The target was UPF0298 protein STRMA_0193 from Streptococcus.

Target sequence: MKTQKRLGLAVYLYYNRDARKLNKYGEILYHSRRMRYLIIYLNQEQSEEVINEIKHLKFVKEVLPSYLDDIDQNFVGNLTR

Starting antibody Fv, numbered sequentially along each chain: VH: QVQLVQSGAEVKKPGASVKVSCKGSGYTSSMFFYHWVRQAPGQRLEWIGEIFVFDGEAKYNQKFKGRVTLTVDISASTAYMELSSLRSEDTAVYYCARNHLLIFGLIAFEIWGQGTLVTVSS VL: DVVMTQSPLSLPVTPGEPASISCRSSQSLVRSSGLTYLNWYLQKPGQSPQLLIYGASNRASGVPDRFSGSGSGTDFTLKISRVEAEDVGVYYCMQGLHIPYTFGQGTKVEIK

Modelled complex:
Amino acid sequence: MKTQKRLGLAVYLYYNRDARKLNKYGEILYHSRRMRYLIIYLNQEQSEEVINEIKHLKFVKEVLPSYLDDIDQNFVGNLTR
Amino acid sequence: QVQLVQSGAEVKKPGASVKVSCKGSGYTSSMFFYHWVRQAPGQRLEWIGEIFVFDGEAKYNQKFKGRVTLTVDISASTAYMELSSLRSEDTAVYYCARNHLLIFGLIAFEIWGQGTLVTVSS
Amino acid sequence: DVVMTQSPLSLPVTPGEPASISCRSSQSLVRSSGLTYLNWYLQKPGQSPQLLIYGASNRASGVPDRFSGSGSGTDFTLKISRVEAEDVGVYYCMQGLHIPYTFGQGTKVEIK
Repeated sequence: MKTQKRLGLAVYLYYNRDARKLNKYGEILYHSRRMRYLIIYLNQEQSEEVINEIKHLKFVKEVLPSYLDDIDQNFVGNLTR
Repeated sequence: QVQLVQSGAEVKKPGASVKVSCKGSGYTSSMFFYHWVRQAPGQRLEWIGEIFVFDGEAKYNQKFKGRVTLTVDISASTAYMELSSLRSEDTAVYYCARNHLLIFGLIAFEIWGQGTLVTVSS
Repeated sequence: DVVMTQSPLSLPVTPGEPASISCRSSQSLVRSSGLTYLNWYLQKPGQSPQLLIYGASNRASGVPDRFSGSGSGTDFTLKISRVEAEDVGVYYCMQGLHIPYTFGQGTKVEIK
């Protein structure tokens, strides 16, 4: 079974109230109200288009992608069969 | 195998503090949480709090109101839980666990440490 | 706090027979996106808990297909189609939507 390629997009906002405007771009997995950013979950295939669109929103301060690149791609936890 | 290795068992007196470490191996991503969960003898699992490695921000179960502090040392791949003002009812096995935000898209504890017994007795 | 209630709390089983555990939450665990924040864990004797099911119905990596999860909203079920000796232990449901995250009481599965 193969993990689908995903990325987390850290989207920094000037104001927390604008967070809901990002729902249309992907699943919001995390919102730091103190630091005013969201983590949006995207398919990696379309990420360049979405990143560019979000960057140009007036209420968005900064966009930092974080790709799924950990050693868990072949996840083998403590679960035993 | 991904592992979380916790520090050894501790015996403490009431009023003392304890700091439990949880060392991960093979992790380079910051898009995950360390969670802390405890289990008193004969009781259900109890969530203590979480810390997001990406930003170092912690959130706590209000039950522990000011007695718990979660930290991470990114360079050492180690999470810490400090519990102060210990009481006998804090006697429990304390677990760390990992939740990788991007693998599941939700809170799920995919990897658990082996547990650390903390005994609080006079 | 969201209360998670499991039934039964003790489940003696005969190997090869099916088993079923229910879990009810005091609040809905479904977000508007459709994601369901209900997990199942198994704690085998003397071991740490291990993830079995996430998102109500998805098996974690390495979990045998005899385990299945179902349900929505506030009512959830874990089924074991044919219990094996290695399946003994305490099963917990957990909600991961509302802080503080909370666990059920546990269901002890043991061989008759």

All structures and outcomes come from computational prediction and scoring of the interface, and none was confirmed by experiment.

Round 1 combined heavy G26L, F52W and L102V with light L35K. Heavy F52 had rested on target Y30 and light L35 on target E27, while heavy G26 had no steady partner. Heavy L102 had packed against target G8, Y41 and L68, its backbone hydrogen-bonded to that tyrosine. The variant was inferior by the score, and the starting design remained the current lead. No reliable pose emerged. A bulkier ring at heavy 52 or a shorter side chain at heavy 102 may have spoiled the fit.

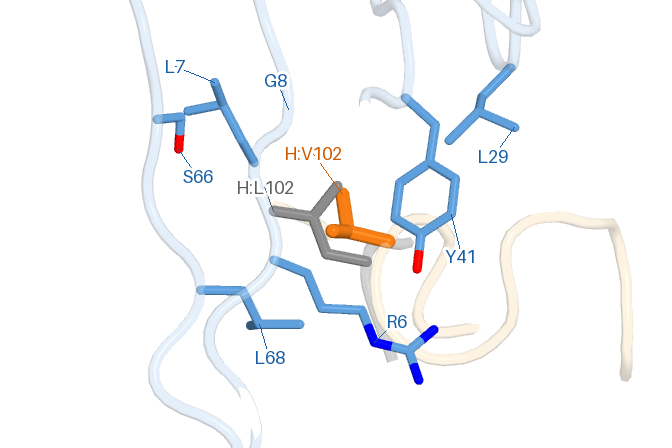
Heavy L102V is shown near target G8, Y41 and L68, with the old side chain gray, the new one orange and target residues blue. In every panel, a dashed line is a polar contact in that particular model; the discussion ignores those that don't recur across predictions.

Round 2 paired heavy F54R with light L35N, replacing residues that lay against target Y37 and E27, respectively. The swaps were expected to help and were carried forward. Heavy R54 still packed against target Y37 and added a hydrogen bond to target Y12, while light N35 hydrogen-bonded to target E27. Elsewhere, heavy E57 gained a salt bridge to target R34, and light S61 lost its packing against target F75. Arginine offers both a packing surface and a polar tip, and an amide suits a carboxylate better than leucine does, so either swap could have contributed.

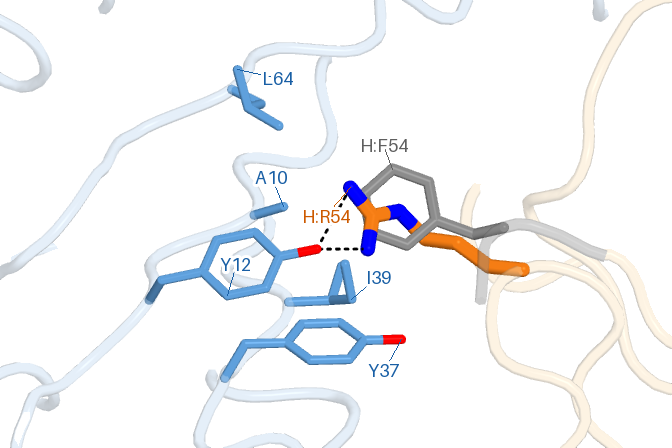
Heavy F54R is shown with target Y12, Y37 and I39.

Round 3 introduced heavy S29M and E57Y with light S61H. Heavy E57 had packed against and hydrogen-bonded to target S32, besides pairing with target R34. The heavy and light serines only grazed target I71 and N78, respectively. By the score, the result was far inferior. It could not be placed confidently, but losing the glutamate's polar contacts was a plausible cause.

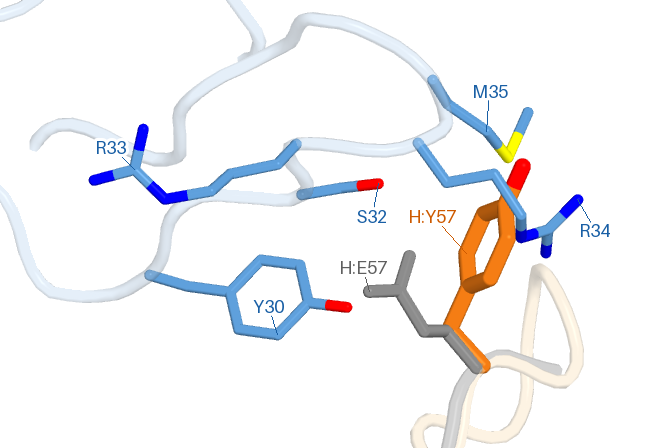
Heavy E57Y is laid onto the earlier pose beside target S32 and R34.

Round 4 made heavy V53L, G56L and G105P. Of the old residues, only heavy G105 reached the target, brushing its L29 and Y41. This design was superior by the score and became the current lead. Heavy P105 packed against both residues, while heavy L53 and L56 had no steady contacts and heavy F52 lost contact with target I39. Proline probably added nonpolar surface and stiffened CDR-H3, although its effect was not isolated.

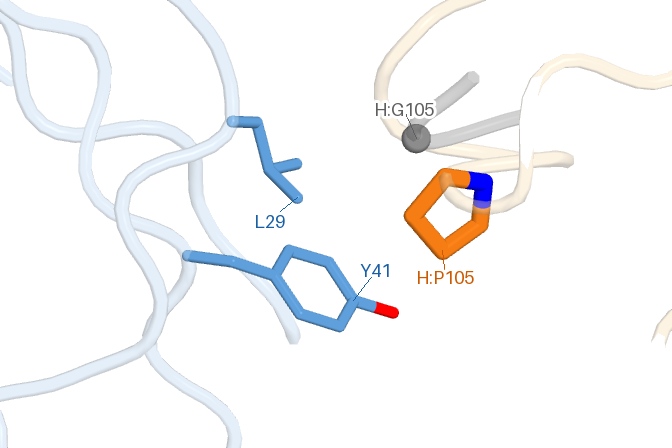
Heavy G105P is shown with target L29 and Y41.

Round 5 tested heavy S30H, L53Y and D55Q. The first two positions lacked steady partners, whereas heavy D55 had packed against and hydrogen-bonded to target Y30 and Y37, with a backbone hydrogen bond to target R34. The combination was expected to hurt greatly. Its pose was uncertain, but the longer, neutral glutamine may have failed to reproduce the aspartate's network.

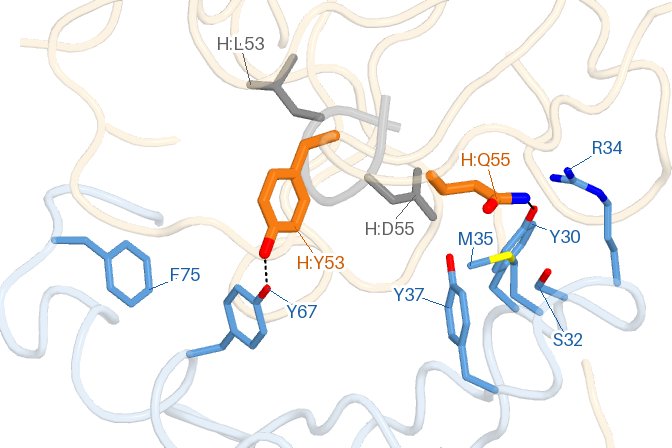
Heavy D55Q and L53Y are shown with target Y30, R34 and Y37.

Round 6 joined heavy L53F, at a position without steady contact, to heavy R54I, where arginine had engaged target Y12 and Y37. The score rated the pair inferior. The pose shifted, and neither new residue held on to the target. Isoleucine lacks arginine's reach and side-chain donors, which likely mattered here.

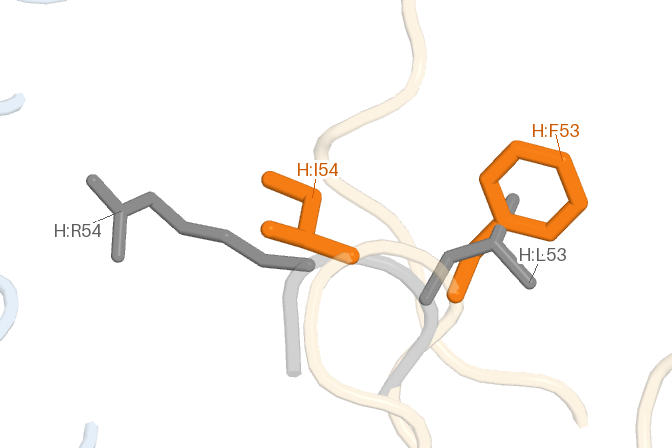
Heavy R54I and L53F are shown with the old binder laid onto the new pose and no target residue near enough to draw.

Round 7 comprised heavy F52M, R54M and D55N. Between them, the old residues had contacted target Y12, Y30, R34 and Y37. The variant proved far inferior by the score. No dependable pose was found, though removing an aromatic ring and both charges plausibly disrupted how CDR-H2 met the target's tyrosines.

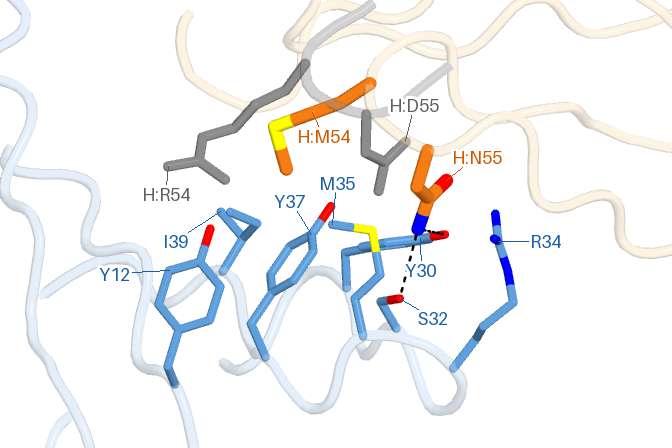
Heavy D55N and R54M are shown with target Y12, Y30 and Y37.

Round 8 brought heavy F33V and L101F together with light Y37F. Heavy F33 had leaned on target Y30, heavy L101 had covered target L29 and I39, and light Y37 had hydrogen-bonded to target E27. These swaps were expected to hurt severely. In a shifted pose, heavy V33 lost target Y30, which heavy F101 and K59 now touched. Heavy F101 kept target L29 but left I39, and light F37 merely packed against target E27. The altered side-chain sizes may have fitted the target's strands poorly.

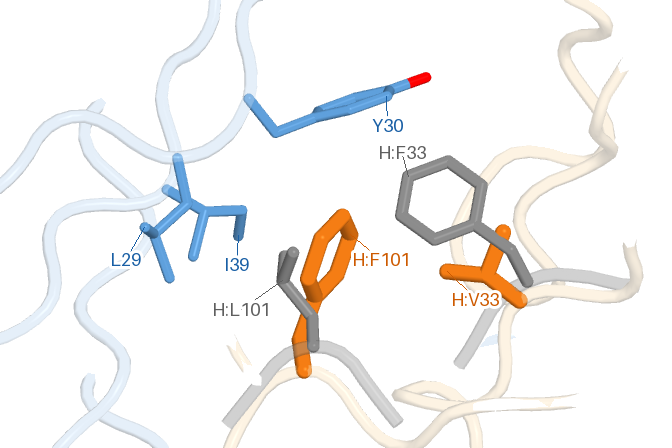
Heavy L101F and F33V are shown with target L29, Y30 and I39.

Round 9 applied heavy Y27F, M31D, L56M and E57D. Heavy M31 had touched target I39, heavy E57 had engaged target S32 and R34, and the others had no regular partner. The outcome was far inferior by the score, and the pose was unresolved. A charge beside nonpolar target I39, or a shorter reach at heavy 57, could have been responsible.

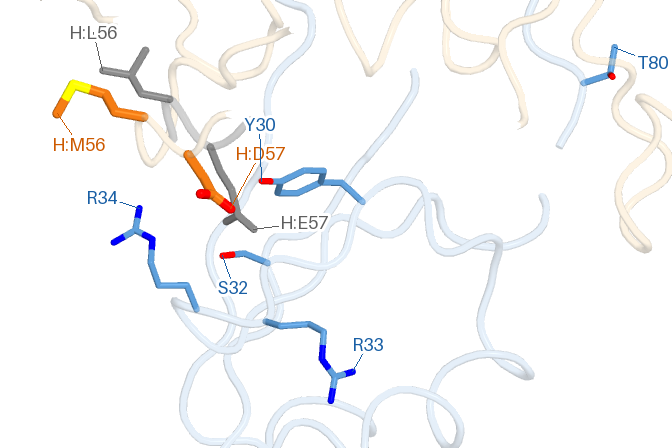
Heavy E57D and L56M are shown with target Y30, S32 and R34.

Round 10 combined heavy S30L, at a position without steady contact, with light R31G and S33N. Light R31 had packed against target E27, formed a salt bridge with it and hydrogen-bonded to the backbone of target I28. Light S33 had also bonded to target E27. The score was essentially unchanged, so the current lead stayed. As the pose moved, light G31 lost contact and light Y37 lost its hydrogen bond, but light N33 both bonded to and packed against target E27, perhaps compensating.

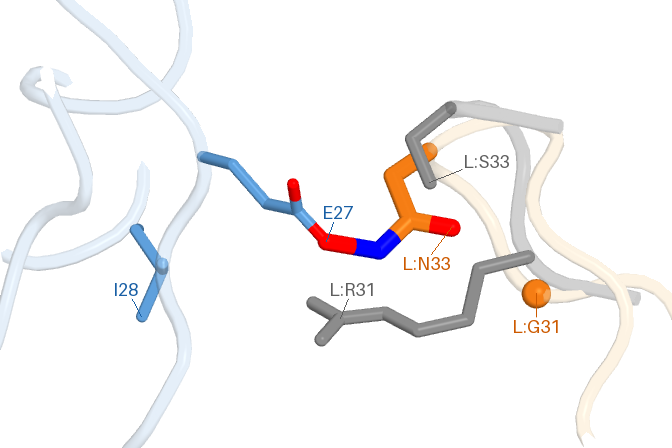
Light R31G and S33N are shown with target E27 and I28.

Round 11 made heavy S30E and L53A with light R31E and Y37R. Neither heavy residue had a steady partner, while both light residues had engaged target E27, with light R31 also reaching target I28. The set was expected neither to help nor to hurt appreciably and was not kept. In the altered pose, light E31 sat near the like charge of target E27, light R37 had no steady contact, and heavy M31 gained target S66. The contacts did not explain this tolerance.

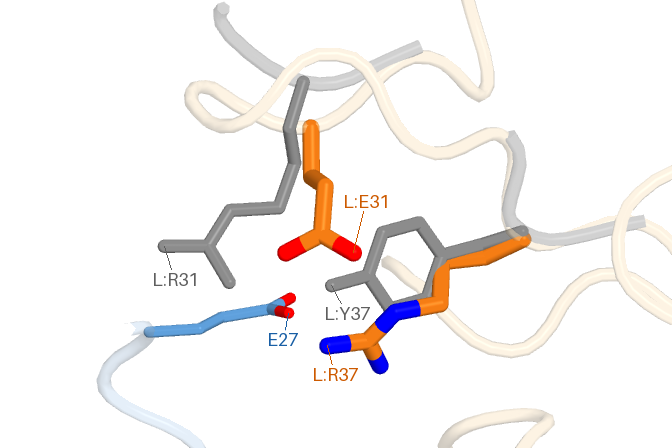
Light R31E and Y37R are shown near target E27, with the old binder laid onto the new pose.

Round 12 tested heavy F33L and N99H with light L97T and H98Q. Only heavy F33 had a consistent partner, target Y30. Superior by the score, the variant became the current lead. The pose shifted, with heavy L33 retaining target Y30, heavy K59 joining it there and heavy F52 regaining target I39. Heavy M31 left target I39, and heavy D55 left target Y30. Leucine may have allowed this repacking while preserving a contact that valine had lost, though indirect effects of the other swaps remained possible.

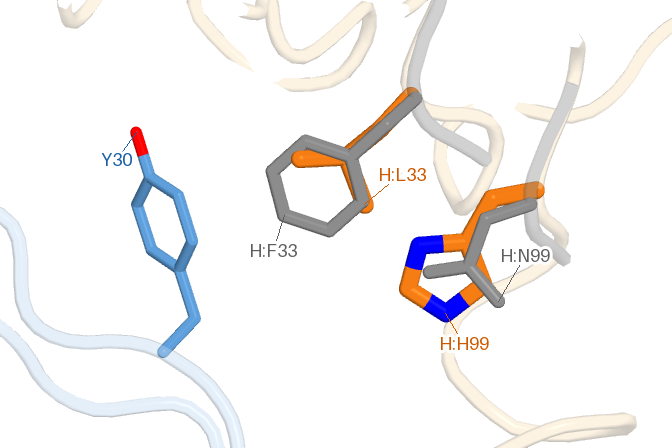
Heavy F33L and N99H are shown with target Y30, the old binder laid onto the new pose.

Round 13 introduced heavy Y27F and L101V with light N58S and R59G. Heavy L101 had spanned target L29 and I39, light N58 had skimmed target R81, and the rest lacked steady contacts. Together the swaps were expected to hurt. Heavy V101 kept only target L29 in a shifted pose, heavy M31 returned to target I39, and light N35 stopped packing against target E27. Valine was probably too short to cover the same patch as leucine.

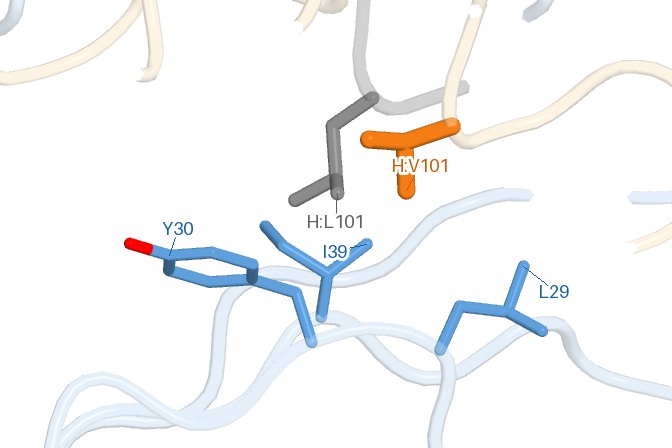
Heavy L101V is shown with target L29, Y30 and I39.

Round 14 comprised light S33T, Y37N and S61R. Light S33 and Y37 had hydrogen-bonded to target E27, while light S61 had no steady partner. The score judged this design far inferior. The pose moved, and light T33 kept its bond, but light N37 and R61 held no contact. Light T33 and R31 now packed against target E27 in place of light N35. Losing the tyrosine's bond had been tolerated earlier, so the size of the decline was unexplained.

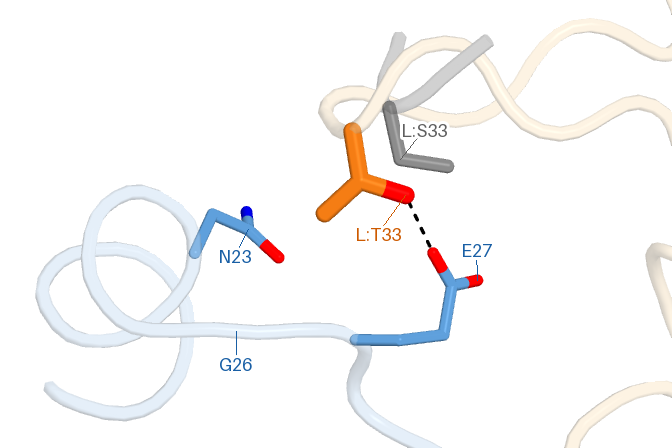
Light S33T is shown with target N23, G26 and E27.

Round 15 joined heavy E57M to light R31K and S61V. Heavy E57 had hydrogen-bonded to target S32, light R31 had held target E27 and I28, and light S61 was unengaged. The variant was inferior by the score. Heavy M57 lay against target R34 and light V61 against target F75, while light K31 scarcely reached target E27 and light N35 lost its packing there. The new packing apparently did not replace the lost polar contacts.

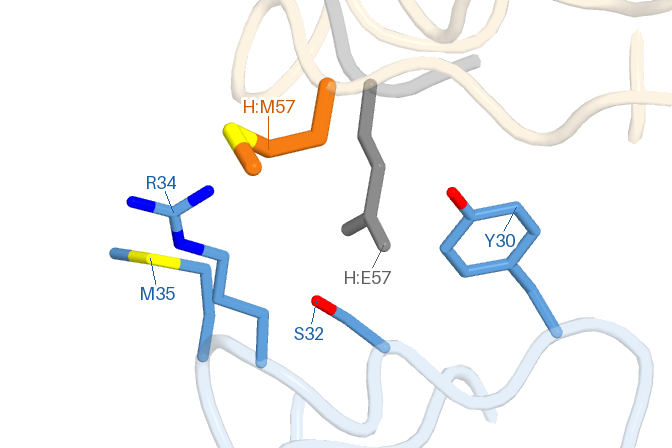
Heavy E57M is shown with target S32 and R34.

Round 16 applied heavy D55T with light Y37W and S61M. Heavy D55 had packed against target M35 and Y37, hydrogen-bonding to the latter. Light Y37 had bonded to target E27, and light S61 had no steady partner. The swaps were expected to hurt badly. No trustworthy pose was obtained, leaving loss of the aspartate or crowding by tryptophan as possible reasons.

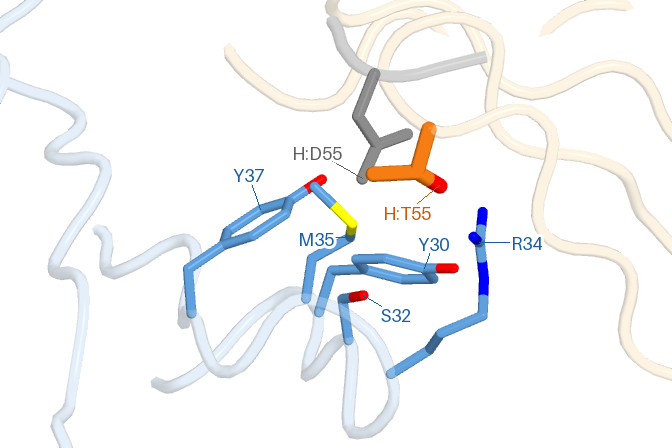
Heavy D55T is shown with target R34, M35 and Y37.

The best design came from round 12 and carried heavy F33L, V53L, F54R, G56L, N99H and G105P with light L35N, L97T and H98Q. It was far superior to the start by the score, and its interface was predicted with moderate confidence.

Final sequence: VH: QVQLVQSGAEVKKPGASVKVSCKGSGYTSSMFLYHWVRQAPGQRLEWIGEIFLRDLEAKYNQKFKGRVTLTVDISASTAYMELSSLRSEDTAVYYCARHHLLIFPLIAFEIWGQGTLVTVSS VL: DVVMTQSPLSLPVTPGEPASISCRSSQSLVRSSGNTYLNWYLQKPGQSPQLLIYGASNRASGVPDRFSGSGSGTDFTLKISRVEAEDVGVYYCMQGTQIPYTFGQGTKVEIK

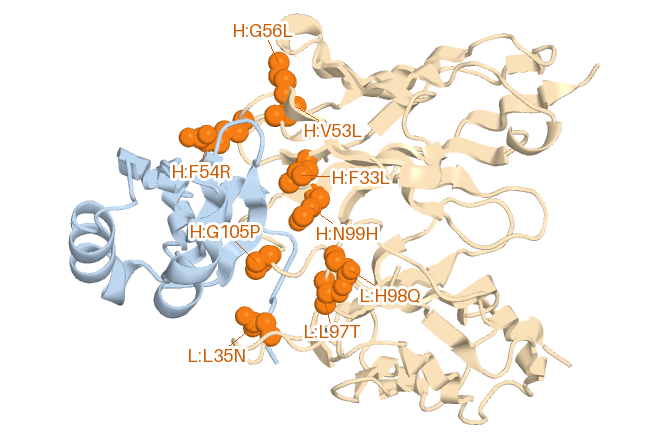
The final complex is shown with the target pale blue, the binder pale orange and side chains that differ from the start as orange spheres.

Overall, the predictions favored nonpolar CDR-H3 residues over the target's strands: heavy L101 on target L29 and I39, heavy L102 on target G8 and Y41, and heavy P105 on target L29. Target Y30 was met by heavy L33, F52 and K59. Beside this core, they favored charged hydrogen-bonding groups, with heavy R54 reaching target Y12, heavy D55 target Y37, and heavy E57 target S32. Donors at light R31, S33, N35 and Y37 surrounded target E27, although that cluster tolerated some losses. The predictions disfavored combinations that replaced heavy F52, R54, D55 or E57, resized heavy L101 or shortened heavy L102. Because swaps always came in groups, each single-position preference remained an inference.